The target was a UmuC domain-containing protein from malvids.

Target sequence: MPGFIACKLCPELIFVPTDFKKYNYYSDLTRKVFRNYDPNFMAASLDEAYLDITEVCRERGITSAEIAEELRSRVYEETGLTCSAGVAANRLLAKVLLDVS

Starting antibody Fv, with each chain numbered sequentially: VH: QVQLVQSGAEVKKPGSSVKVSCKTSGGTSIEVAINWVRQAPGQGPEWMGRVYLDDGVTNYAQKFQGRITITADKSTSTAYMELSSLTSEDTAIYYCARIDDESETLGFDYWGQGTLVTVSS VL: QSVLTQPPSASGTPGQRVTISCSGSSSNIGLGRANWYQHLPGTAPKLLMSSNVRASSGVPARFSGSKSGTSASLAISGLRSEDEADYYCASLDYGTYSWVFGGGTKLTVL

Predicted complex (target, then binder):
């Protein structure tokens, strides 16, 4: 069962580079959501993170693809922003899948 | 190429149990979960639960908790659904189904042929 | 009864466009998606749509789907007599992590 998600905030919503306060606000809201899936998630950048979802998939009894759908929707509910997610067995493969999508 | 083949129809008395098998073959998915859905006459489908073939992890619908047991035999790629304490209201066609992990649908792309279970005295 | 609400019936004449609605909640259709199944007598259900995504190339392009908020819609354009069937919506509920279904819509082609 793949246990990693690479998640990136919506590429269609471009943050204004000089408005770091708004970016940090949305980043903080998004990270609050991420902690419900992996309390030790790895922030790869200001707009990217890697989550190990192995335990939450087992706990909730749903697939990694279903967890990814839930995560994207929860991020949207909390922030009003969309995100993309790649799911794979490791961080490198999940990143590659995200970049292709 | 994915196929799900179920065991044959059964006639049961109230109070007994039934065990339906579902063998899957084909496909390349690494996350294979067999879902069980039933449909009684004149009613919509009901999801009963699922099992992951590789590690046996299950999830059951609340309605059936305590009466249902779903198991997996990874070596034969077969799932089993056992429903106990049967009543006439359990008369239904029982389906196994699975998602194609390579599709975007996250819906049940593949279904077994169905197993009619009739509960009568 | 059913967690998702569908009209019990729908009808149209050949060539018409018909729609079938499905009403759910924020924890199922609202958060996730709506799947549509066609059920013909004597056969297993067949997945048609996942929201706006067609399940396979074998599903005619005249089938389309959408969702808005907690509701979803299946549309069939160019209605044909072979479309006469029962149609069910379904969704994964992220509050219970269980699949939920509508009670079904019997489509009659007049």
């Amino acid at each position: 069962m793949p246990g990693f998600i690479a998640c990136k905030l919506c590429p269609e919503l471009i943050f204004v580079p000089t408005d770091f306060k708004k970016y940090n606000y949305y980043s903080d809201l998004t990270r609050k959501v991420f902690r419900n899936y992996d309390p030790n998630f790895m922030a790869a950048s200001l707009d990217e993170a890697y989550l190990d979802i192995t335990e939450v998939c087992r706990e909730r009894g749903i697939t990694s693809a279903e967890i990814a759908e839930e995560l994207r929707s929860r991020v949207y509910e909390e922030t009003g922003l969309t995100c993309s997610a790649g799911v794979a067995a490791n961080r490198l493969l999940a990143k590659v899948l995200l970049d292709v999508s | 190429q994915v196929q799900l083949v179920q065991s044959g129809a059964e006639v049961k008395k109230p109070g007994s149990s039934v065990k339906v098998s579902c063998k899957t073959s084909g496909g390349t998915s690494i996350e294979v979960a067999i879902n069980w859905v039933r449909q009684a006459p004149g009613q919509g489908p009901e999801w009963m639960g699922r099992v992951y073939l590789d590690d046996g992890v299950t999830n059951y619908a609340q309605k059936f908790q305590g009466r249902i047991t779903i198991t997996a035999d990874k070596s034969t790629s077969t799932a089993y659904m056992e429903l106990s304490s049967l009543t006439s209201e359990d008369t239904a066609i029982y389906y196994c189904a699975r998602i194609d992990d390579e599709s975007e649908t996250l819906g049940f792309d593949y279904w077994g042929q169905g197993t009619l279970v009739t509960v009568s005295s | 009864q059913s967690v998702l609400t569908q009209p019990p019936s729908a009808s149209g004449t050949p060539g018409q466009r018909v729609t079938i609605s499905c009403s759910g909640s924020s924890s199922n259709i609202g958060l996730g998606r709506a799947n549509w199944y066609q059920h013909l007598p004597g056969t297993a259900p067949k997945l048609l749509m996942s929201s706006n995504v067609r399940a396979s190339s074998g599903v005619p392009a005249r089938f389309s789907g959408s969702k808005s908020g907690t509701s979803a819609s299946l549309a069939i354009s160019g209605l044909r007599s072979e479309d006469e069937a029962d149609y069910y919506c379904a969704s994964l509920d992220y509050g219970t992590y269980s699949w939920v279904f509508g009670g079904g819509t019997k489509l009659t082609v007049l």

All structures were modeled rather than measured, so every effect on binding should be read as a prediction.

The first mutant, light-chain p.Tyr94Leu, was strongly disfavored by the calculation relative to the starting design, which served as the reference. In CDR-L3, Tyr94 had rested against target Ile62, Glu69 and Glu70 and hydrogen-bonded to Glu69 and the Glu66 backbone. The mutant could not be placed reliably on the target, perhaps because leucine offers neither a ring nor a hydroxyl to this acidic helix.

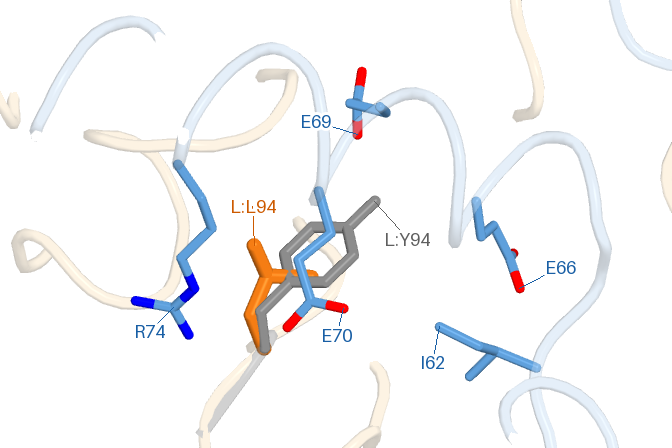
Light-chain p.Tyr94Leu overlaid on the reference pose near target Glu66, Glu69 and Glu70, with the old side chain gray, the new one orange and target residues blue. Only one of the repeated predictions is pictured each time, with dashes for its possible hydrogen bonds; the discussion ignores those that don't recur across predictions.

Heavy-chain p.Arg50His was predicted to be severely damaging. Arg50, in CDR-H2, had formed a salt bridge with target Glu66 and a hydrogen bond to the Gly61 backbone. No dependable binding mode emerged with histidine, which is shorter and mostly uncharged and probably could not serve both partners.

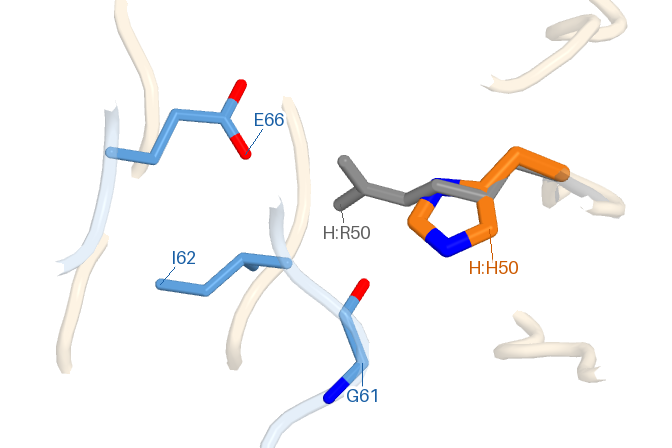
Heavy-chain p.Arg50His overlaid on the reference pose beside target Gly61, Ile62 and Glu66.

The calculation heavily disfavored heavy-chain p.Glu31Val in CDR-H1. The glutamate had lain against target Met1, Pro2 and Thr63 and hydrogen-bonded to Ser64. The mutant's position was uncertain, and a branched, nonpolar side chain may have been a poor match for this partly polar patch.

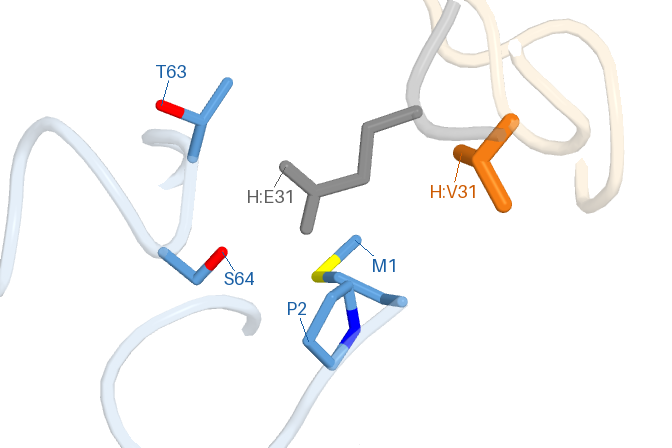
Heavy-chain p.Glu31Val overlaid on the reference pose near target Met1, Pro2, Thr63 and Ser64.

Light-chain p.Tyr97Gly was also predicted to be highly damaging. This CDR-L3 tyrosine had contacted target Arg60, Ile62 and Glu70, hydrogen-bonding to both charged residues. Glycine removed the whole side chain and may have loosened the loop, and the model found no convincing complex.

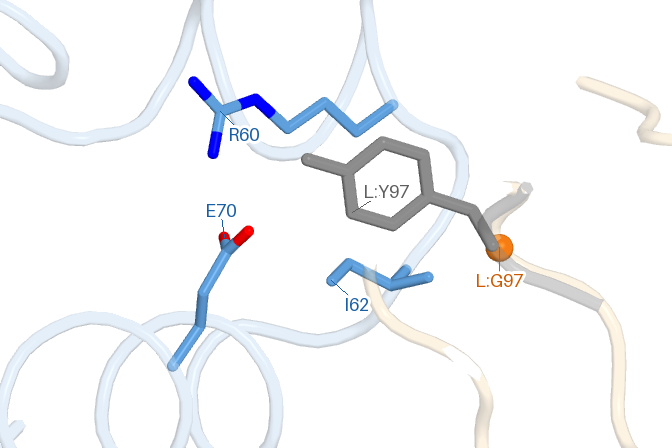
Light-chain p.Tyr97Gly overlaid on the reference pose with target Arg60, Ile62 and Glu70.

Heavy-chain p.Asn59Gln in CDR-H2 was predicted to be tolerated, with little net change, and the reference was kept. The longer amide gave up a hydrogen bond to the target Arg60 backbone and leaned on Gly61 instead, while light-chain Leu92 gained contact with target Ile62. These changes apparently balanced out.

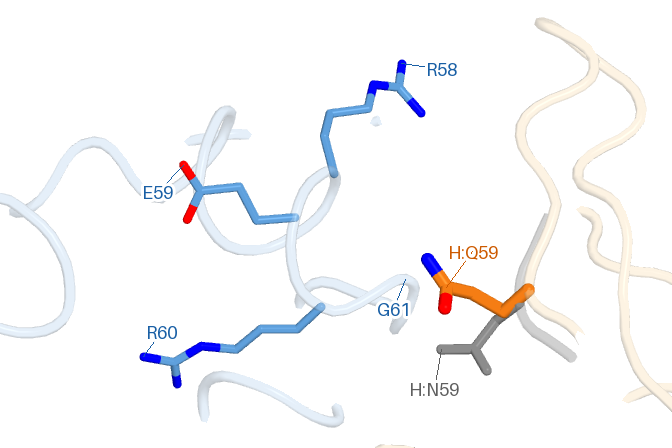
Heavy-chain p.Asn59Gln beside target Arg58, Glu59, Arg60 and Gly61.

Light-chain p.Gly32Asp in CDR-L1 was sharply disfavored. The glycine had only grazed target Glu69, and the mutant had no well-defined placement. Adding a carboxylate next to that glutamate plausibly caused repulsion or crowding, although the loop may also have needed glycine's flexibility.

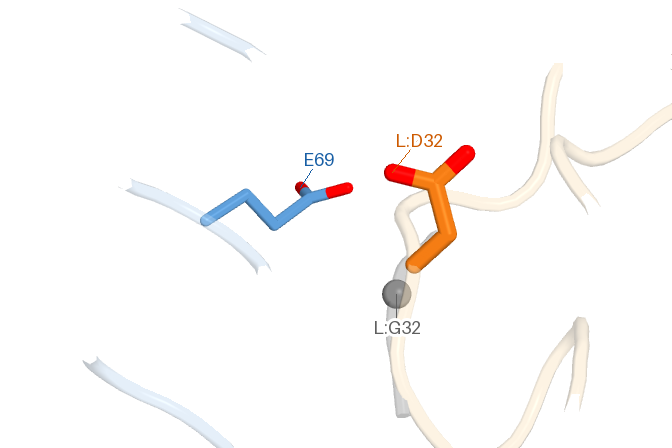
Light-chain p.Gly32Asp overlaid on the reference pose next to target Glu69.

Heavy-chain p.Tyr52Ile in CDR-H2 was favored by the calculation and became the reference. Tyrosine had covered target Ile62 and Thr63 and hydrogen-bonded to the Thr63 backbone, whereas isoleucine only brushed Ile62. Light-chain Arg33 gained packing against target Glu69, but light-chain Tyr94 lost its contacts with Ile62 and Glu69. The contacts, mostly losses, did not explain the improvement.

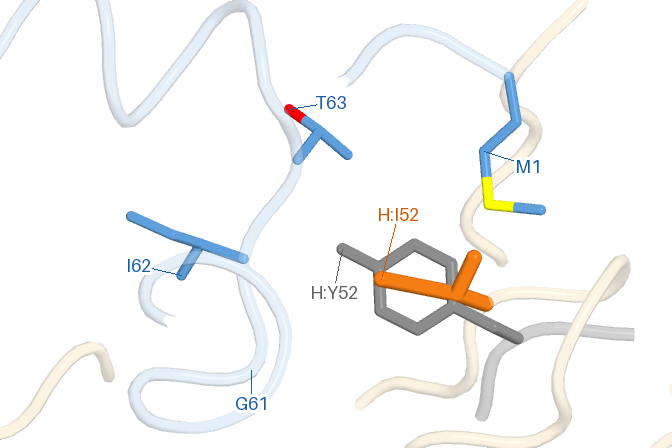
Heavy-chain p.Tyr52Ile near target Gly61, Ile62 and Thr63.

Heavy-chain p.Glu31Ala/p.Ile52Leu/p.Asn59Asp with light-chain p.Tyr94Phe was predicted to be very damaging. Alanine removed the carboxylate that had bonded to target Ser64, and phenylalanine lacked the hydroxyl available to the Glu66 backbone. Aspartate added charge where asparagine had bonded to the Arg60 backbone, and leucine reshaped a marginal contact with Ile62. No reliable complex was obtained, and the loss could not be assigned to any one edit.

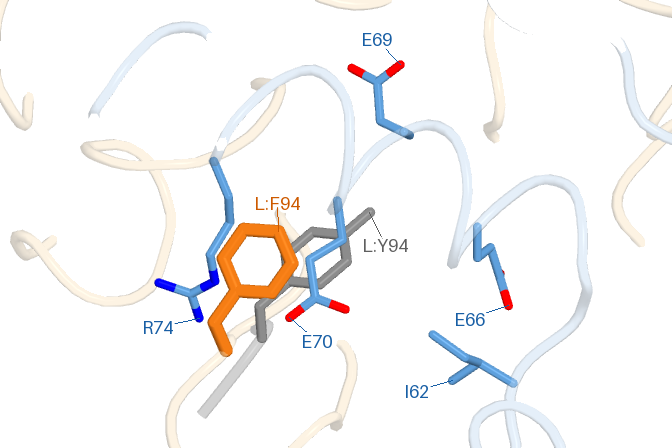
Light-chain p.Tyr94Phe overlaid on the reference pose near target Glu66, Glu69 and Glu70.

The calculation was essentially indifferent to light-chain p.Trp99Lys in CDR-L3, which was not carried forward. Tryptophan had made only glancing contact with target Glu66, whereas lysine formed a salt bridge to it. Heavy-chain Arg50 also paired with Glu66, and heavy-chain Asn59 gained packing and a backbone hydrogen bond at target Gly61. The added contacts brought no net benefit, possibly because they were offset by the loss of the bulky ring.

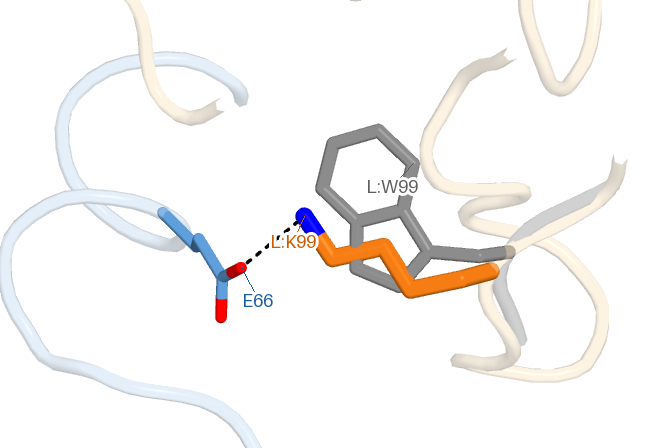
Light-chain p.Trp99Lys next to target Glu66.

Heavy-chain p.Glu31Asp was predicted to be advantageous and was adopted as the reference. Aspartate kept the contact with target Thr63 and the hydrogen bond to the Ser64 backbone, but gave up Pro2 and the other bond to Ser64. Taken with the valine result, this suggested that a compact acid suited the position, though the contacts alone did not account for the gain.

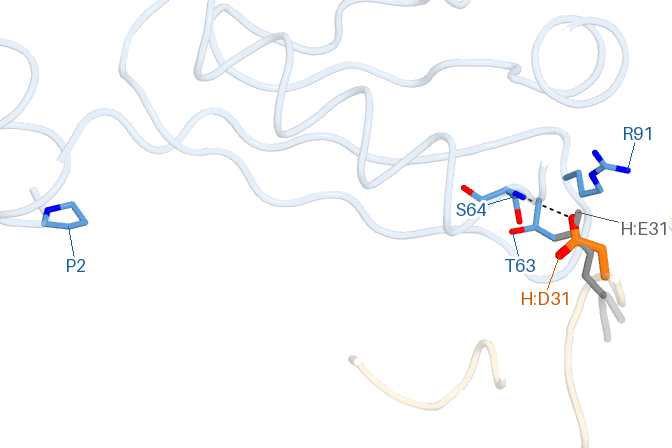
Heavy-chain p.Glu31Asp with target Pro2, Thr63, Ser64 and Arg91.

Heavy-chain p.Asp54Ala in CDR-H2 was disfavored. Neither residue made a consistent contact with the target, so direct interactions offered no explanation. The aspartate may have supported the shape of its loop or contributed through longer-range electrostatics.

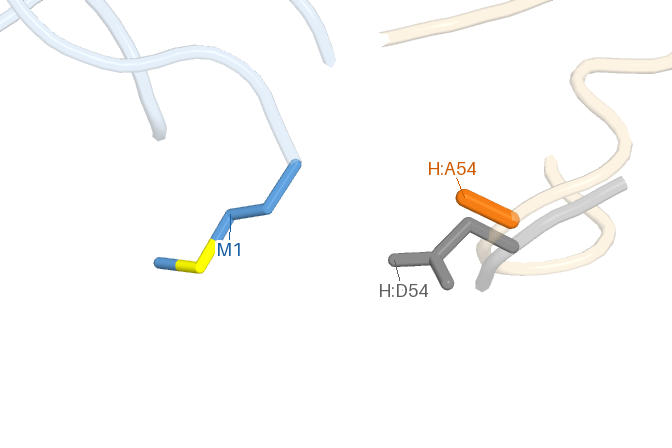
Heavy-chain p.Asp54Ala with target Met1.

Heavy-chain p.Ile52Leu combined with light-chain p.Arg33Thr/p.Tyr94Trp/p.Tyr97Phe was strongly disfavored, and the model could not settle on a placement. Threonine removed a CDR-L1 salt bridge to target Glu69, along with a close approach to the like-charged Arg72. Both tyrosines lost their hydroxyls, position 94 having bonded to the target Glu66 backbone and position 97 to Arg60 and Glu70. Leucine altered the side chain lying on Gly61 and Ile62. The combined loss of polar partners was a plausible cause, but no edit was isolated.

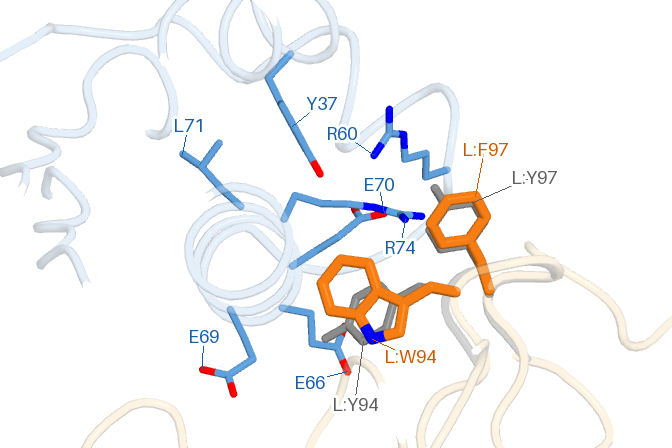
Light-chain p.Tyr94Trp/p.Tyr97Phe overlaid on the reference pose near target Arg60, Glu66, Glu69 and Glu70.

The calculation favored heavy-chain p.Ile52Leu/p.Asp55Glu/p.Ile99Gln/p.Glu104Gln, which became the reference. In CDR-H2, Leu52 preserved the packing on target Gly61 and Ile62, and the longer Glu55 formed a salt bridge to Arg58, which aspartate had scarcely reached. In CDR-H3, Gln99 replaced nonpolar contact with target Glu66 by a hydrogen bond, while position 104 remained without a regular partner.

Elsewhere, heavy-chain Arg50 engaged target Ile62 and Glu66, and light-chain Tyr94 regained its bond to Glu69. Heavy-chain Asp31 lost its contacts with Thr63 and Ser64, and heavy-chain Asn59 its bond to the Arg60 backbone. Better polar pairing and one fewer negative charge facing an acidic surface may have helped, but the contributions of the edits could not be separated.

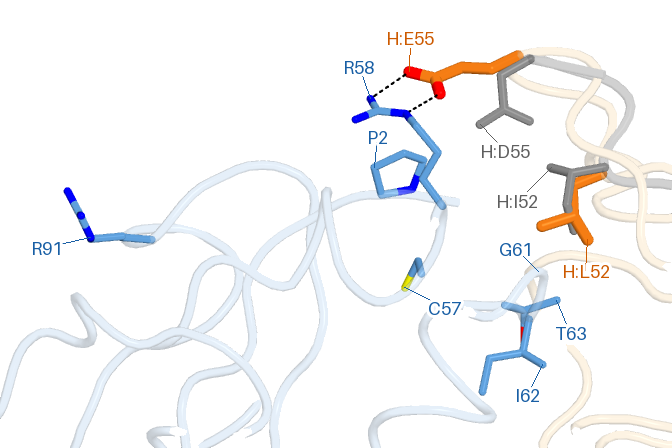
Heavy-chain p.Ile52Leu/p.Asp55Glu near target Arg58, Gly61 and Ile62.

Heavy-chain p.Asn59Thr with light-chain p.Leu31Ile/p.Tyr94Ser/p.Tyr97Asp was predicted to be severely damaging. The binder shifted, and heavy-chain Leu52 lost target Ile62. Thr59 bonded to the target Arg60 and Gly61 backbones, and Ile31 in CDR-L1 kept Ser73 and Arg74 while adding Glu77. Ser94 bonded to Arg74 instead of engaging Glu66, Glu69 and Glu70, and Asp97 formed a salt bridge with Arg60 but no longer met Glu70. The new polar contacts seemingly could not replace the two tyrosines, although the edits were only assessed together.

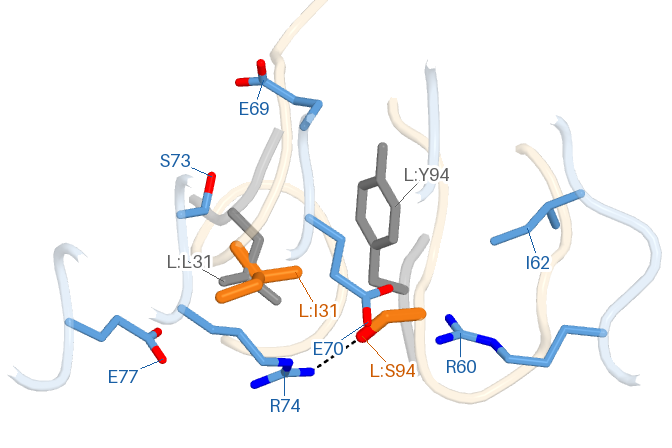
Light-chain p.Leu31Ile/p.Tyr94Ser with target Glu69, Glu70, Ser73, Arg74 and Glu77.

Heavy-chain p.Arg50Ser/p.Glu55Leu/p.Leu106Gly with light-chain p.Leu92Ile was heavily disfavored. The salt bridges to target Glu66 and Arg58 disappeared, leaving Ser50 just within reach of Gly61 and Leu55 lying against Pro2, Cys57 and Arg58. In CDR-H3, Gly106 gave up nearly all of leucine's coverage of target Ala65, Glu66 and Glu69. Ile92 added contact with Ile62, while light-chain Tyr94 lost Glu69. The lost charge pairs and helix packing probably outweighed the gains, with no single edit shown to be responsible.

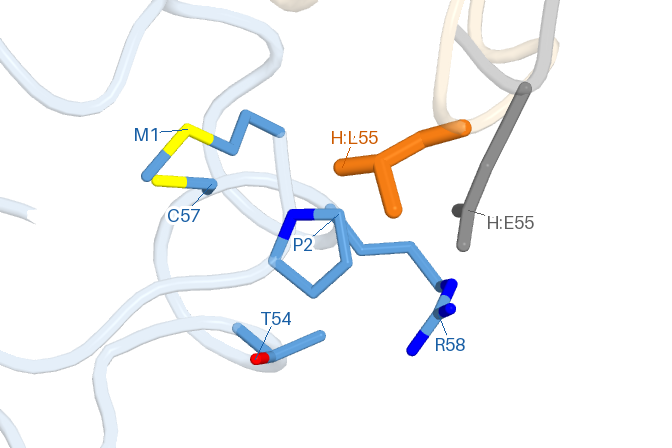
Heavy-chain p.Glu55Leu near target Pro2, Cys57 and Arg58.

Light-chain p.Leu92Phe in CDR-L3 was predicted to be highly damaging. Leucine had packed against target Glu66, and the ring reached Ile62 as well. Light-chain Leu31 and Tyr94 gained packing on target Glu70 and Glu66, respectively, but heavy-chain Arg50 lost Ile62 and heavy-chain Leu52 lost both Gly61 and Ile62. The larger side chain may have pushed CDR-H2 off the target loop.

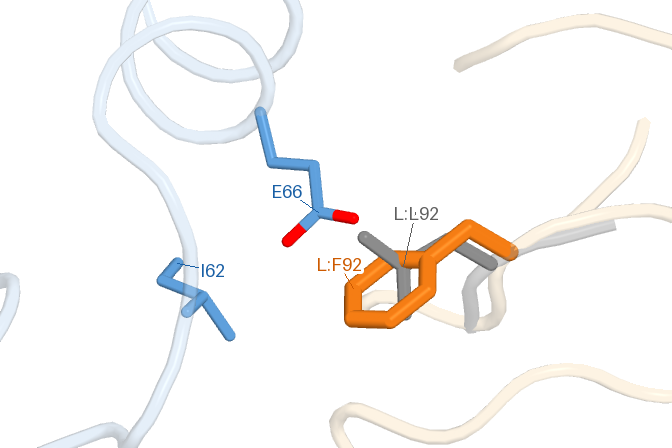
Light-chain p.Leu92Phe with target Ile62 and Glu66.

The calculation disfavored heavy-chain p.Leu52Arg. Arginine contacted target Pro2 in place of Gly61 and Ile62, and heavy-chain Arg50 also lost Ile62. Heavy-chain Asp101 gained hydrogen bonds to target Thr63 and the Ala65 backbone, evidently without making up the difference. A medium-sized aliphatic residue appeared to suit this site better than a long, charged one.

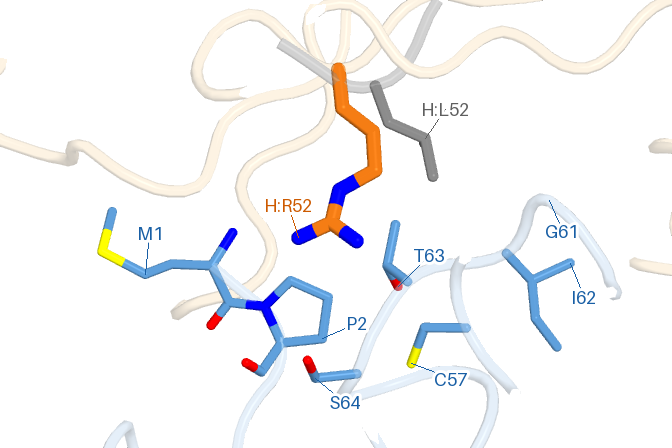
Heavy-chain p.Leu52Arg near target Pro2, Gly61, Ile62 and Thr63.

Light-chain p.Tyr94Gln was strongly disfavored. Glutamine still lay against target Glu70 but lost the bond to the Glu66 backbone and all contact with Glu69. Light-chain Tyr97 also lost its hold on Glu70, although light-chain Arg33 gained packing on Glu69. Since leucine had also fared poorly, neither polarity nor hydrophobicity alone seemed sufficient here, and the rigid ring may have helped position the neighboring tyrosine.

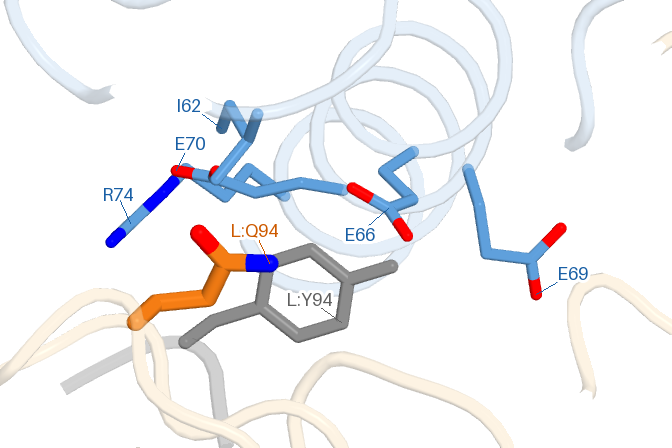
Light-chain p.Tyr94Gln with target Glu66, Glu69 and Glu70.

The best design overall carried heavy-chain p.Glu31Asp/p.Tyr52Leu/p.Asp55Glu/p.Ile99Gln/p.Glu104Gln and an unchanged light chain. The calculation strongly favored it over the starting design, although its interface was modeled with only moderate confidence.

Final sequence: VH: QVQLVQSGAEVKKPGSSVKVSCKTSGGTSIDVAINWVRQAPGQGPEWMGRVLLDEGVTNYAQKFQGRITITADKSTSTAYMELSSLTSEDTAIYYCARQDDESQTLGFDYWGQGTLVTVSS VL: QSVLTQPPSASGTPGQRVTISCSGSSSNIGLGRANWYQHLPGTAPKLLMSSNVRASSGVPARFSGSKSGTSASLAISGLRSEDEADYYCASLDYGTYSWVFGGGTKLTVL

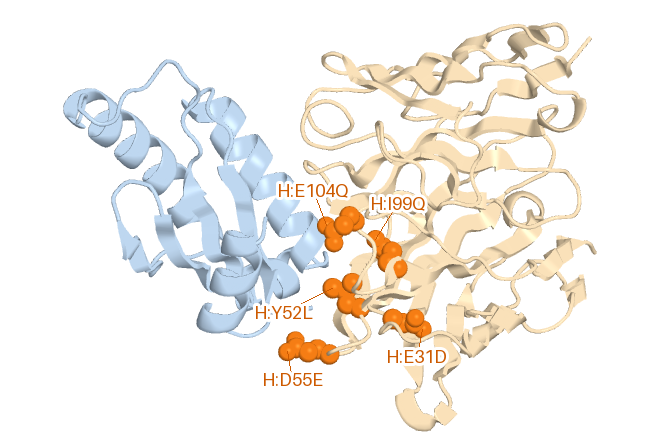
The final complex, with the target pale blue, the binder pale orange and side chains that differ from the start as orange spheres.

Overall, the predictions favored a binder that met the target's acidic helix face, Glu66, Glu69 and Glu70, with positive charges and hydrogen-bond donors. Heavy-chain Arg50 and Gln99 served Glu66, light-chain Arg33 paired with Glu69, and light-chain Tyr94 and Tyr97 combined ring packing with hydrogen bonds, the latter also reaching target Arg60. Leucines at heavy-chain 106 and light-chain 31 and 92 covered the helix from Ala65 to Arg74. At the adjoining Gly61–Ile62 loop, the calculation preferred leucine or isoleucine at heavy-chain 52 and accepted either amide at heavy-chain 59. The best design also met target Arg58 with heavy-chain Glu55 and Val57, though Glu55 and Gln99 were supported only as part of a combined mutant.

The predictions further favored aspartate at heavy-chain 31 and 54, even without steady contacts in the final model. They argued against replacing either CDR-L3 tyrosine or heavy-chain Arg50, and against an acid at light-chain 32, an aromatic ring at light-chain 92 or arginine at heavy-chain 52. Added contacts were not enough in themselves, and tended to be disfavored when they came at the expense of the grip on the acidic helix or the Gly61–Ile62 loop.